Design review of a minibinder against a JAB domain-containing protein

A leucine in a target loop sits amid the starting interface, approached by the binder's N-terminal loop and all three helices. The target is a JAB domain-containing protein from Candidatus Woesearchaeota, and the minibinder has 69 residues. All structures and binding effects here are model predictions, not experimental findings.

Target sequence: MSELLFFDVYVYKKPESIKSSTLHQQPMSPIREVLRRFGLFKEQGFSRVIITREVINSILDLGRDTYPREVMMFLGGRANSGVLRIDRLLFQPYEASPESAYARINFPLLTKPMGSFHSHPRGINRPSDADLRLFSKYPGVHLIISYPFRMQDIAAYDHNGERLGFEVAEK

Starting binder: DPNFVLRVFSADEREQHNALVRRADAGDKSAIPEFRDLFDRVAAKPEVTEEHREKMRMALEGIAAILNQ

Predicted starting complex, target first:
């Protein structure tokens, strides 16, 4: 039977919060082209990531409200002309543990995800092996937030596990 | 599955791989032996096929050719 899903979102060093991080990771360098040709780099279909303030606030609240348990959700949005815009959470049923929310993803998603979010209540916002395997299966942007779940505690990754920047849109 | 080889990298290996890519993009030739070491370790894993090992060898050759120009 269909299940209720719960799902989430995004980071980098925003210009207004901290010193910057680069927003876009899409160089078509000769090195990356060779790696891509032989299956050792996968190009993503976007160079910019924009996440609405509403989604940002929701994921940080969820991280705090579920602490010390992990929370995990998929993200909804659309990629157009190299811009990935994340504007909603996708609900799916799962059980979370303090170590990995991904261990319980057993049901088909109701909507195509454009990313994922999960929390690390005890760790830092770097991906585990299991996180990297999940990132490689789904398109879009993958966020990890860590305690104490502030804006600067969000890290974003592409499906290769490379760190990304993002912008926050108020609407 | 075109992403199979990346999936057999551990988190530390993926992070090392990404850092090596950035160093190689910056023209750092010293990345070549480190790519080789990393690829050799990953290629030795039992889930990696001979076809995948050949692709890793070819990628390393291409990286070396670019950096040694």
């Amino acid at each position: 039977m269909s299940e209720l899903l719960f799902f989430d979102v995004y980071v980098y060093k925003k210009p207004e919060s901290i010193k910057s991080s680069t927003l876009h990771q899409q160089p078509m360098s000769p090195i990356r082209e060779v790696l891509r040709r032989f299956g050792l780099f996968k190009e993503q279909g976007f160079s910019r990531v924009i996440i609405t303030r509403e989604v940002i606030n929701s994921i940080l609240d969820l991280g705090r409200d579920t602490y010390p348990r992990e929370v995990m959700m998929f993200l909804g949005g659309r990629a157009n002309s190299g811009v990935l815009r994340i504007d909603r959470l996708l609900f799916q049923p799962y059980e979370a543990s303090p170590e990995s929310a991904y261990a319980r993803i057993n049901f088909p998603l109701l909507t195509k995800p454009m990313g994922s979010f999960h929390s690390h209540p005890r760790g830092i916002n770097r991906p585990s092996d299991a996180d990297l395997r999940l990132f490689s299966k789904y398109p879009g942007v993958h966020l990890i937030i860590s305690y104490p779940f502030r804006m600067q505690d969000i890290a974003a990754y592409d499906h290769n596990g490379e760190r990304l920047g993002f912008e926050v849109a108020e609407k | 599955d075109p992403n199979f080889v990346l999936r057999v990298f551990s988190a530390d290996e993926r992070e090392q791989h990404n850092a090596l890519v950035r160093r190689a993009d910056a023209g750092d030739k010293s990345a070549i032996p480190e790519f080789r070491d990393l690829f050799d370790r990953v290629a030795a894993k039992p889930e990696v096929t001979e076809e995948h090992r050949e692709k890793m060898r070819m990628a390393l050759e291409g990286i070396a050719a670019i950096l040694n120009q």

That leucine is Leu40. Changes are always in the binder, and the partners named for them belong to the target. Each mutant is built on and compared with the reference, the best design so far, and is dropped unless it becomes the new reference.

The first mutant changes arginine 14 to threonine in helix 1 and alanine 59 to leucine in helix 3. The arginine touches Leu132 and hydrogen-bonds to the Asn160 backbone, while the alanine touches Phe38. With both introduced, predicted affinity falls. Threonine loses the bond, and leucine spreads across Val34, Leu35, Phe38 and Leu40, possibly crowding out binder neighbors whose contacts disappear.

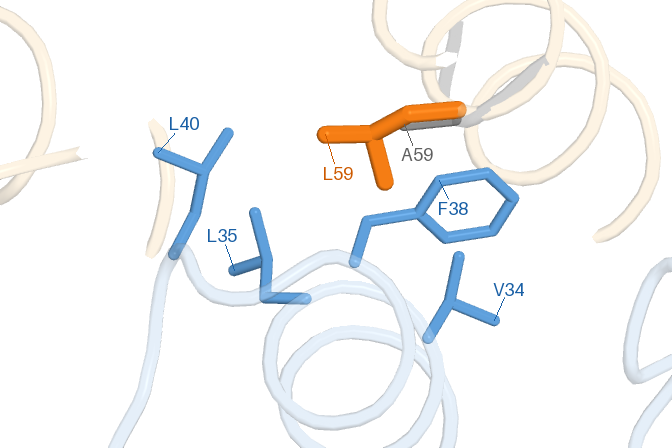
Alanine 59 to leucine near Phe38 and Leu40, with the old side chain gray, the new one orange and target residues blue. Each close-up shows one of several predicted models, with close polar atoms joined by dashes; the text follows the consensus of the predictions, so the two can differ.

Histidine 17 to phenylalanine, in helix 1, comes with isoleucine 66 to valine, in helix 3. The histidine touches Leu35 and bonds to the Leu40 backbone; the isoleucine meets Pro30 and Ile31. The modeled complex suggests essentially unchanged binding. Both keep their nonpolar partners, and the lost hydrogen bond appears affordable here.

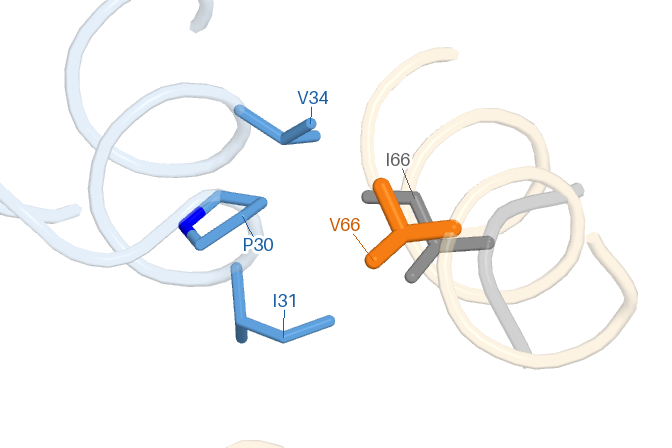
Isoleucine 66 to valine beside Pro30, Ile31 and Val34.

Glycine 62 to phenylalanine alters a helix 3 position that only grazes Val34. Our model suggests that it hinders recognition. The ring reaches Val34 and Phe38, so added contact does not explain the result; space may be too tight.

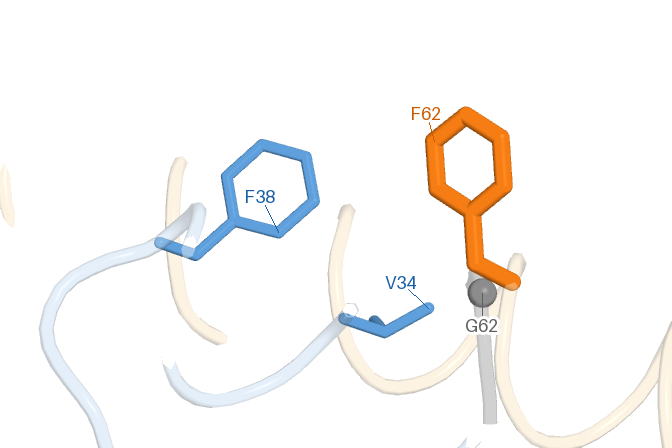
Glycine 62 to phenylalanine beside Val34 and Phe38.

Valine 21 to threonine, in helix 1 against Arg32 and Leu35, is paired with methionine 56 to leucine, in helix 3 against Leu40. Judged against the reference, the predicted hold is firmer, and this becomes the new reference. Both positions keep their partners, while binder Val5 and Leu6 gain backbone hydrogen bonds to Gly39. A better-seated loop may be the reason, though neither change can be credited alone.

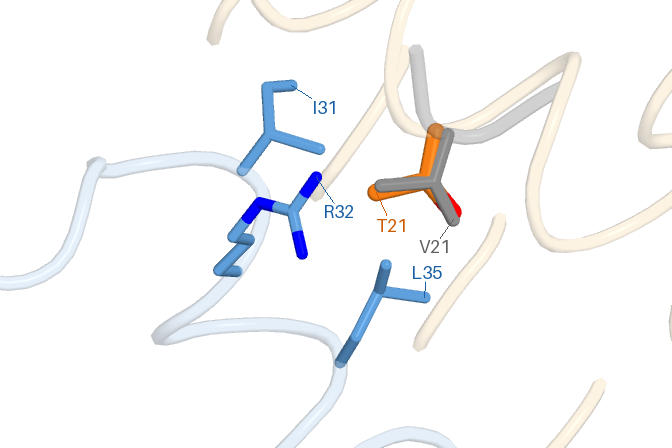
Valine 21 to threonine near Ile31, Arg32 and Leu35.

Asparagine 18 to phenylalanine replaces a helix 1 residue resting on Glu162. This mutant will presumably bind far more strongly, and it becomes the reference. The ring lies along Asn160, Gly161 and Glu162, where a flat face probably covers the loop better than a small amide can.

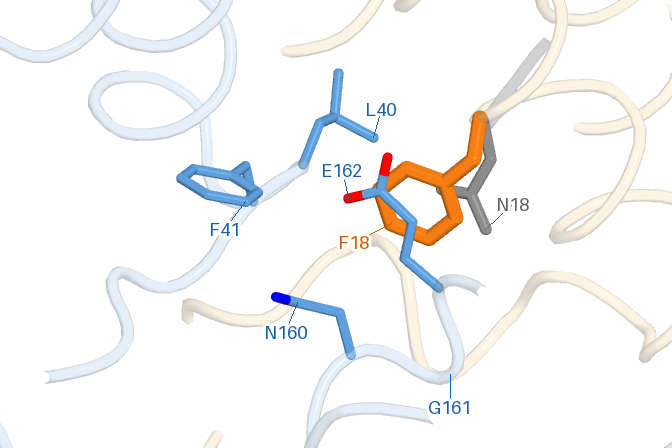
Asparagine 18 to phenylalanine among Leu40, Phe41 and Asn160 to Glu162.

Phenylalanine 18 to tyrosine, on that loop, joins glycine 62 to aspartate near Val34 and isoleucine 66 to valine on Pro30 and Ile31. In this mutant, the modeled interaction is greatly weakened. Tyrosine bonds to the Asn160 backbone and aspartate pairs with Arg37, but the pose shifts and binder Val5 leaves Gly39. The new polar groups may be hard to accommodate in the old pose.

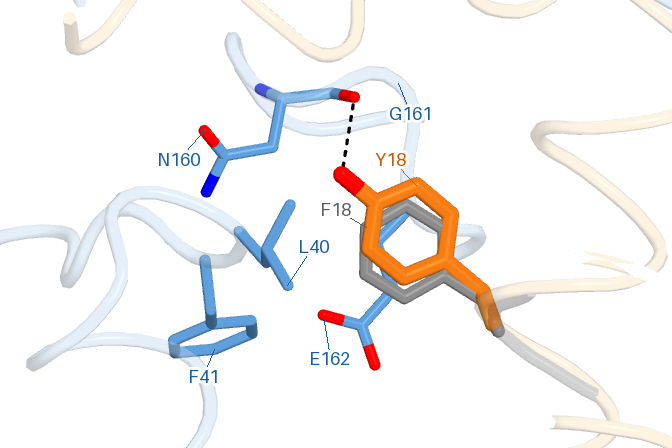
Phenylalanine 18 to tyrosine near Phe41 and Asn160 to Glu162.

Methionine 58 to glutamate alters a helix 3 contact with Phe38. With it introduced, predicted affinity holds steady. Glutamate still touches the ring, perhaps through its methylenes, leaving the charge in solvent.

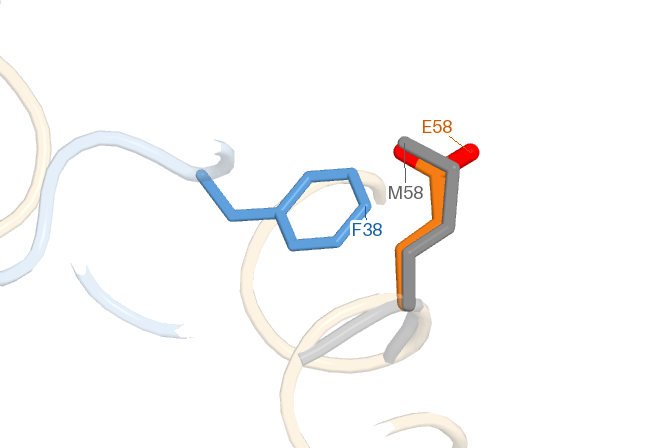
Methionine 58 to glutamate beside Phe38.

Arginine 14 to lysine, at Leu132 and Asn160, accompanies alanine 59 to glutamate, at Phe38. The modeling suggests much looser binding and yields no reliable placement of the binder. A charge facing the hydrophobic patch is a plausible cause, as is losing arginine's hydrogen-bonding geometry.

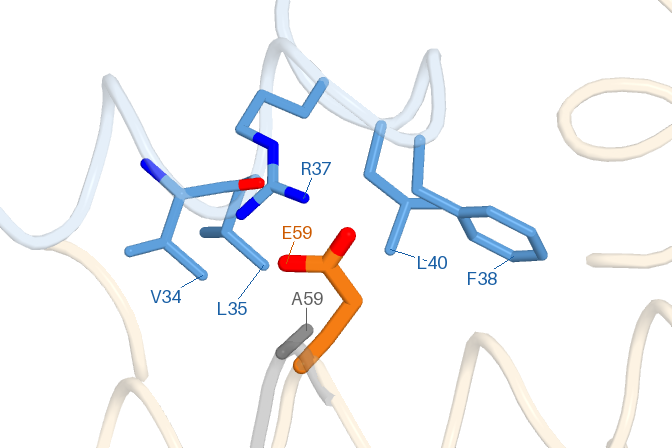
Alanine 59 to glutamate near Leu35, Arg37, Phe38 and Leu40.

Valine 5 to isoleucine, alanine 11 to tryptophan and methionine 58 to glutamate come together. The valine meets Gly39 and Leu40, the alanine's backbone in helix 1 bonds to Asp129, and the methionine touches Phe38. Our model suggests poorer recognition. Tryptophan reaches Arg126, Pro127, Leu132 and Tyr157, while isoleucine keeps the bond to Gly39 but loses the packing there. Since the glutamate alone is neutral, suspicion falls on the other two.

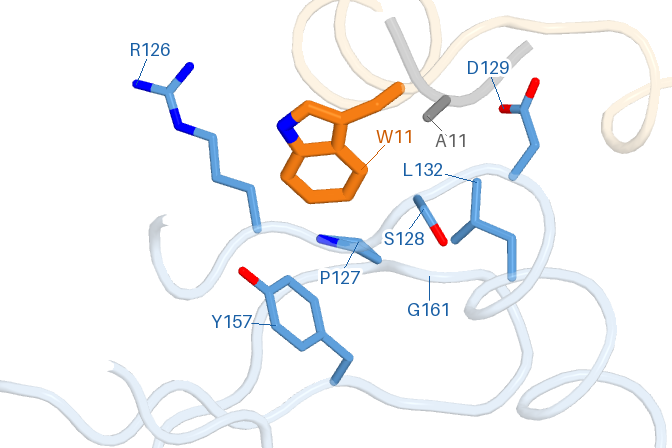
Alanine 11 to tryptophan near Arg126, Pro127, Leu132 and Tyr157.

Phenylalanine 18 to glutamate replaces the ring lying on Asn160 to Glu162. The predicted hold is far looser. The pose shifts and glutamate bonds to Ser136 instead, probably reflecting lost ring packing and repulsion from Glu162.

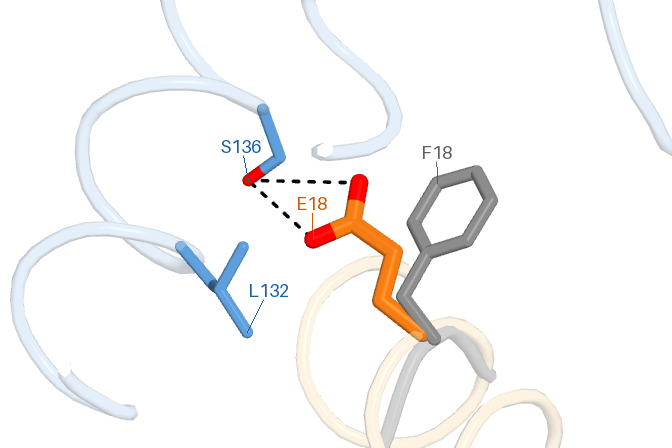
Phenylalanine 18 to glutamate near Leu132 and Ser136, with the old binder overlaid on the new pose.

Alanine 11 to tyrosine, glutamate 15 to leucine and phenylalanine 39 to tyrosine alter, respectively, a backbone contact with Asp129, a helix 1 salt bridge to Arg126 and a helix 2 contact with Leu40. This mutant will presumably bind far more weakly. The binder moves, placing its Tyr11 on Leu109, Lys112 and Pro113 and its Leu15 on Tyr138. Losing the salt bridge may help unseat it.

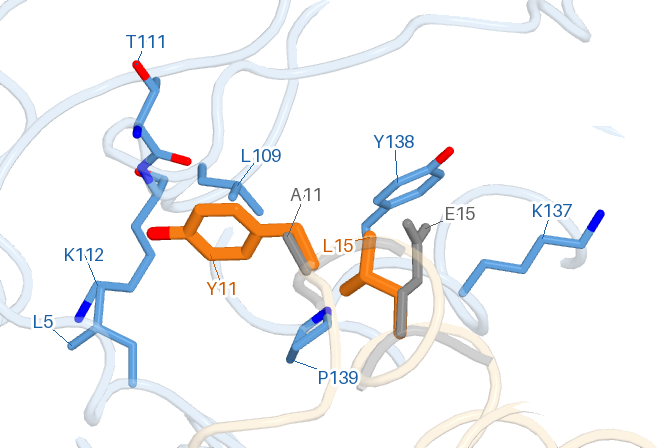
Alanine 11 to tyrosine and glutamate 15 to leucine near Leu109, Lys112 and Tyr138, with the old binder overlaid on the new pose.

Alanine 11 to phenylalanine, arginine 22 to lysine and aspartate 25 to glutamate all lie in helix 1. The alanine meets Asp129, the arginine pairs with Glu162, and the aspartate engages Ser29 and Arg32. The modeled interaction is strengthened, making this the reference. Phenylalanine nestles against Arg126, Pro127, Leu132 and Tyr157. Glutamate keeps both polar links and adds packing that extends to Ile31, while lysine gives up the salt bridge. The added packing probably outweighs that loss.

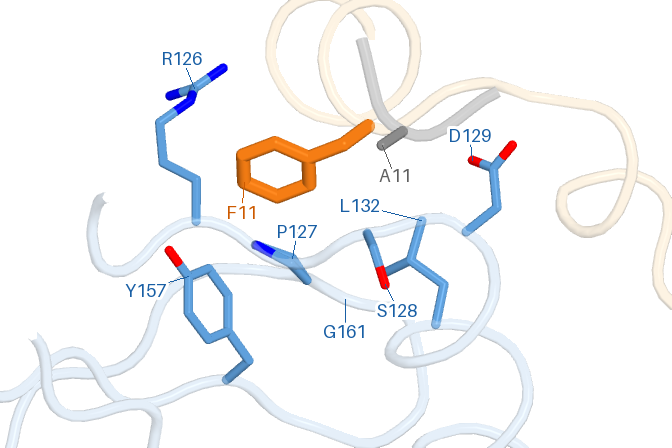
Alanine 11 to phenylalanine near Arg126, Pro127, Leu132 and Tyr157.

Phenylalanine 11 to leucine alters that contact with Arg126, Pro127, Leu132 and Tyr157 alone. With it introduced, predicted affinity drops. Leucine keeps every partner except Tyr157, suggesting that the ring's reach matters.

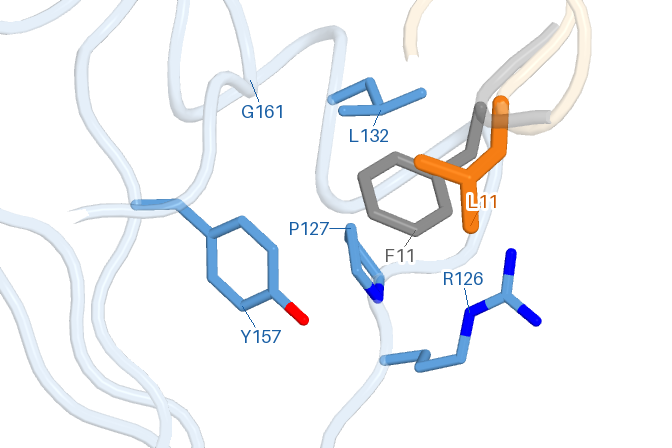
Phenylalanine 11 to leucine beside Pro127, Leu132 and Tyr157.

Aspartate 1 to serine, at a terminal salt bridge to Lys42, comes with leucine 56 to proline, against Leu40. The modeled complex suggests about the same binding. Both contacts largely vanish, so neither seems essential, although binder Ile63 regaining Ile31 may compensate.

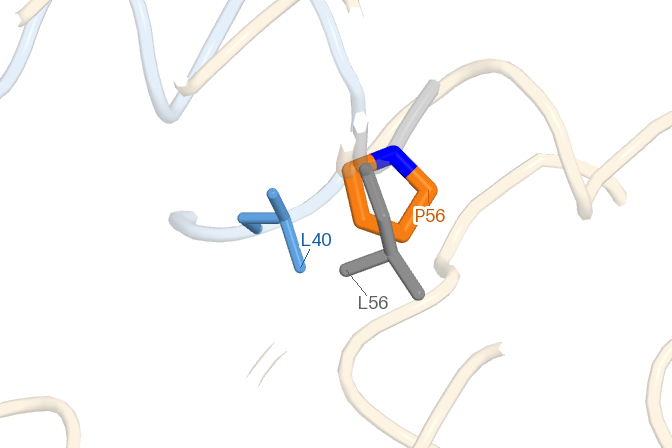
Leucine 56 to proline beside Leu40.

Leucine 6 to aspartate changes a loop residue that touches Leu40 and bonds to Gly39 through its backbone. Our model suggests that this impairs recognition. Aspartate turns to Lys42 and Ser136, and both backbone bonds to Gly39 go. The new polar contacts apparently cannot replace that anchoring.

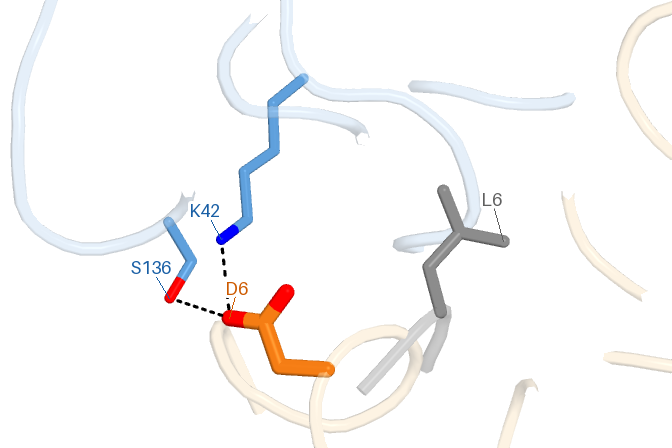
Leucine 6 to aspartate near Lys42 and Ser136, with the old binder overlaid on the new pose.

Arginine 14 to phenylalanine, glutamate 15 to alanine and histidine 17 to phenylalanine alter the links to Asn160, Arg126 and Leu40, respectively. The predicted hold is much looser. The rings touch Leu132 and Leu35, but all those polar links go and the pose shifts. Because the histidine change was tolerated in an earlier pair, positions 14 and 15 are likelier causes.

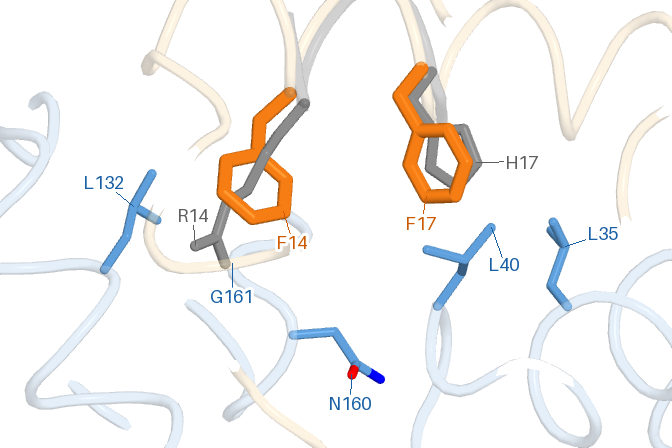
Arginine 14 and histidine 17, each to phenylalanine, near Leu35, Leu40, Leu132 and Asn160.

Valine 5 to phenylalanine, at Gly39 and Leu40, joins glutamate 15 to glutamine, at Arg126, and glutamate 25 to serine, at Ser29, Ile31 and Arg32. Binding will presumably be far weaker. Phenylalanine retains only Leu40, serine only Ser29, and glutamine turns to the Gly161 and Arg163 backbone. Losing the salt bridges and the Gly39 bonds together probably accounts for it.

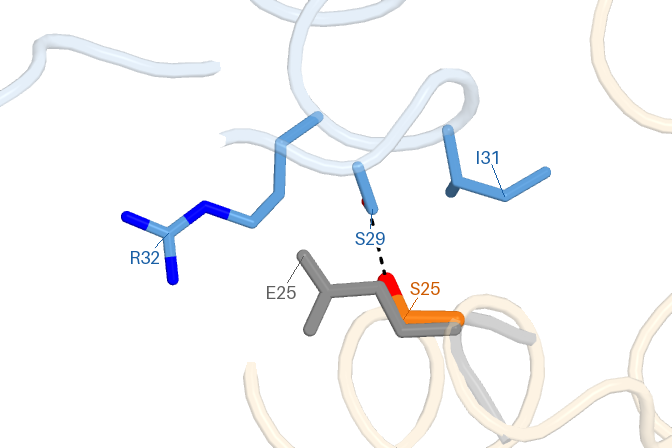
Glutamate 25 to serine near Ser29, Ile31 and Arg32, with the old binder overlaid on the new pose.

Phenylalanine 18 to isoleucine replaces the ring now resting on Asn160 and Glu162. In this mutant, the modeled interaction is sharply weakened. Isoleucine touches only Glu162, suggesting that hydrophobicity without a flat ring is insufficient.

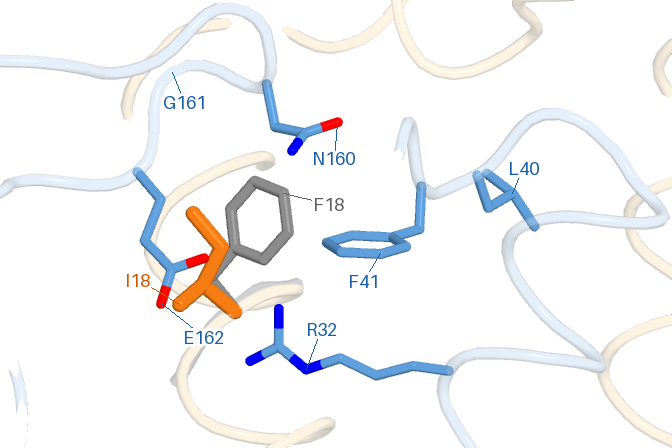
Phenylalanine 18 to isoleucine near Phe41 and Asn160 to Glu162.

Asparagine 3 to glutamine and phenylalanine 4 to glutamine alter loop residues that brush Gly39 and touch Lys42, respectively; aspartate 12 to tyrosine alters a helix 1 salt bridge to Arg126. With these introduced, predicted affinity stays about level. Binder Gln3 engages Lys42, His159 and Asn160, and binder Pro2 bonds to the Leu40 and Phe41 backbone. These gains may offset the contacts lost at positions 1, 4 and 12.

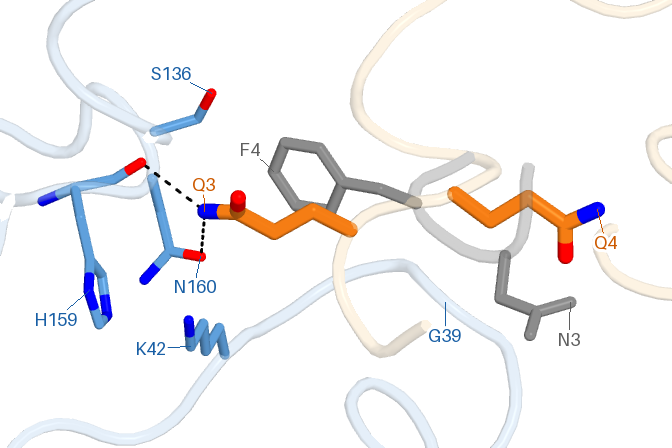
Asparagine 3 and phenylalanine 4, each to glutamine, near Gly39, Lys42, His159 and Asn160, with the old binder overlaid on the new pose.

The best design carries Phe11, Phe18, Thr21, Lys22, Glu25 and Leu56. It is predicted to bind far better than the start, with a confidently modeled interface.

Final binder: DPNFVLRVFSFDEREQHFALTKRAEAGDKSAIPEFRDLFDRVAAKPEVTEEHREKLRMALEGIAAILNQ

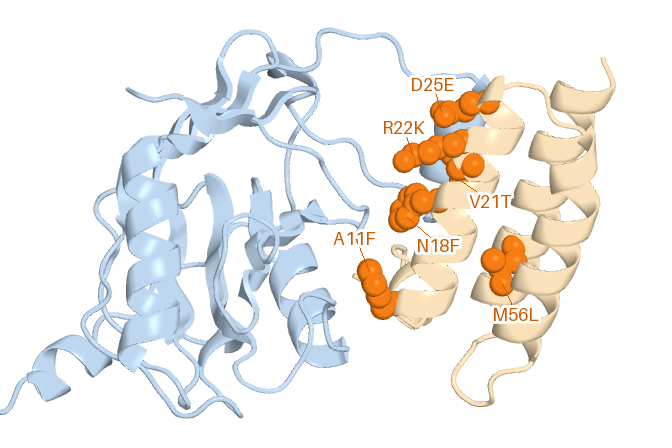
The final complex, with the target pale blue, the binder pale orange and side chains that differ from the start as orange spheres.

The predictions favor phenylalanine at binder position 18, along the target's Asn160 to Glu162 loop, and at position 11, reaching Tyr157. Both are supported by single changes. They also favor a nonpolar binder Leu6 on Leu40, with the backbone at positions 5 and 6 bonded to Gly39. Binder Arg14 toward Asn160, Glu15 toward Arg126 and Glu25 toward Arg32 look worth keeping, although that evidence comes from combined changes.

Binder positions 1, 3, 4, 12, 56, 58 and 66 appear more forgiving. The models argue against aliphatic or acidic residues at 18, aspartate at 6 and, less directly, aspartate at 62 or glutamate at 59. They favor keeping positions 59 and 62 small where helix 3 faces the target's Val34 and Phe38.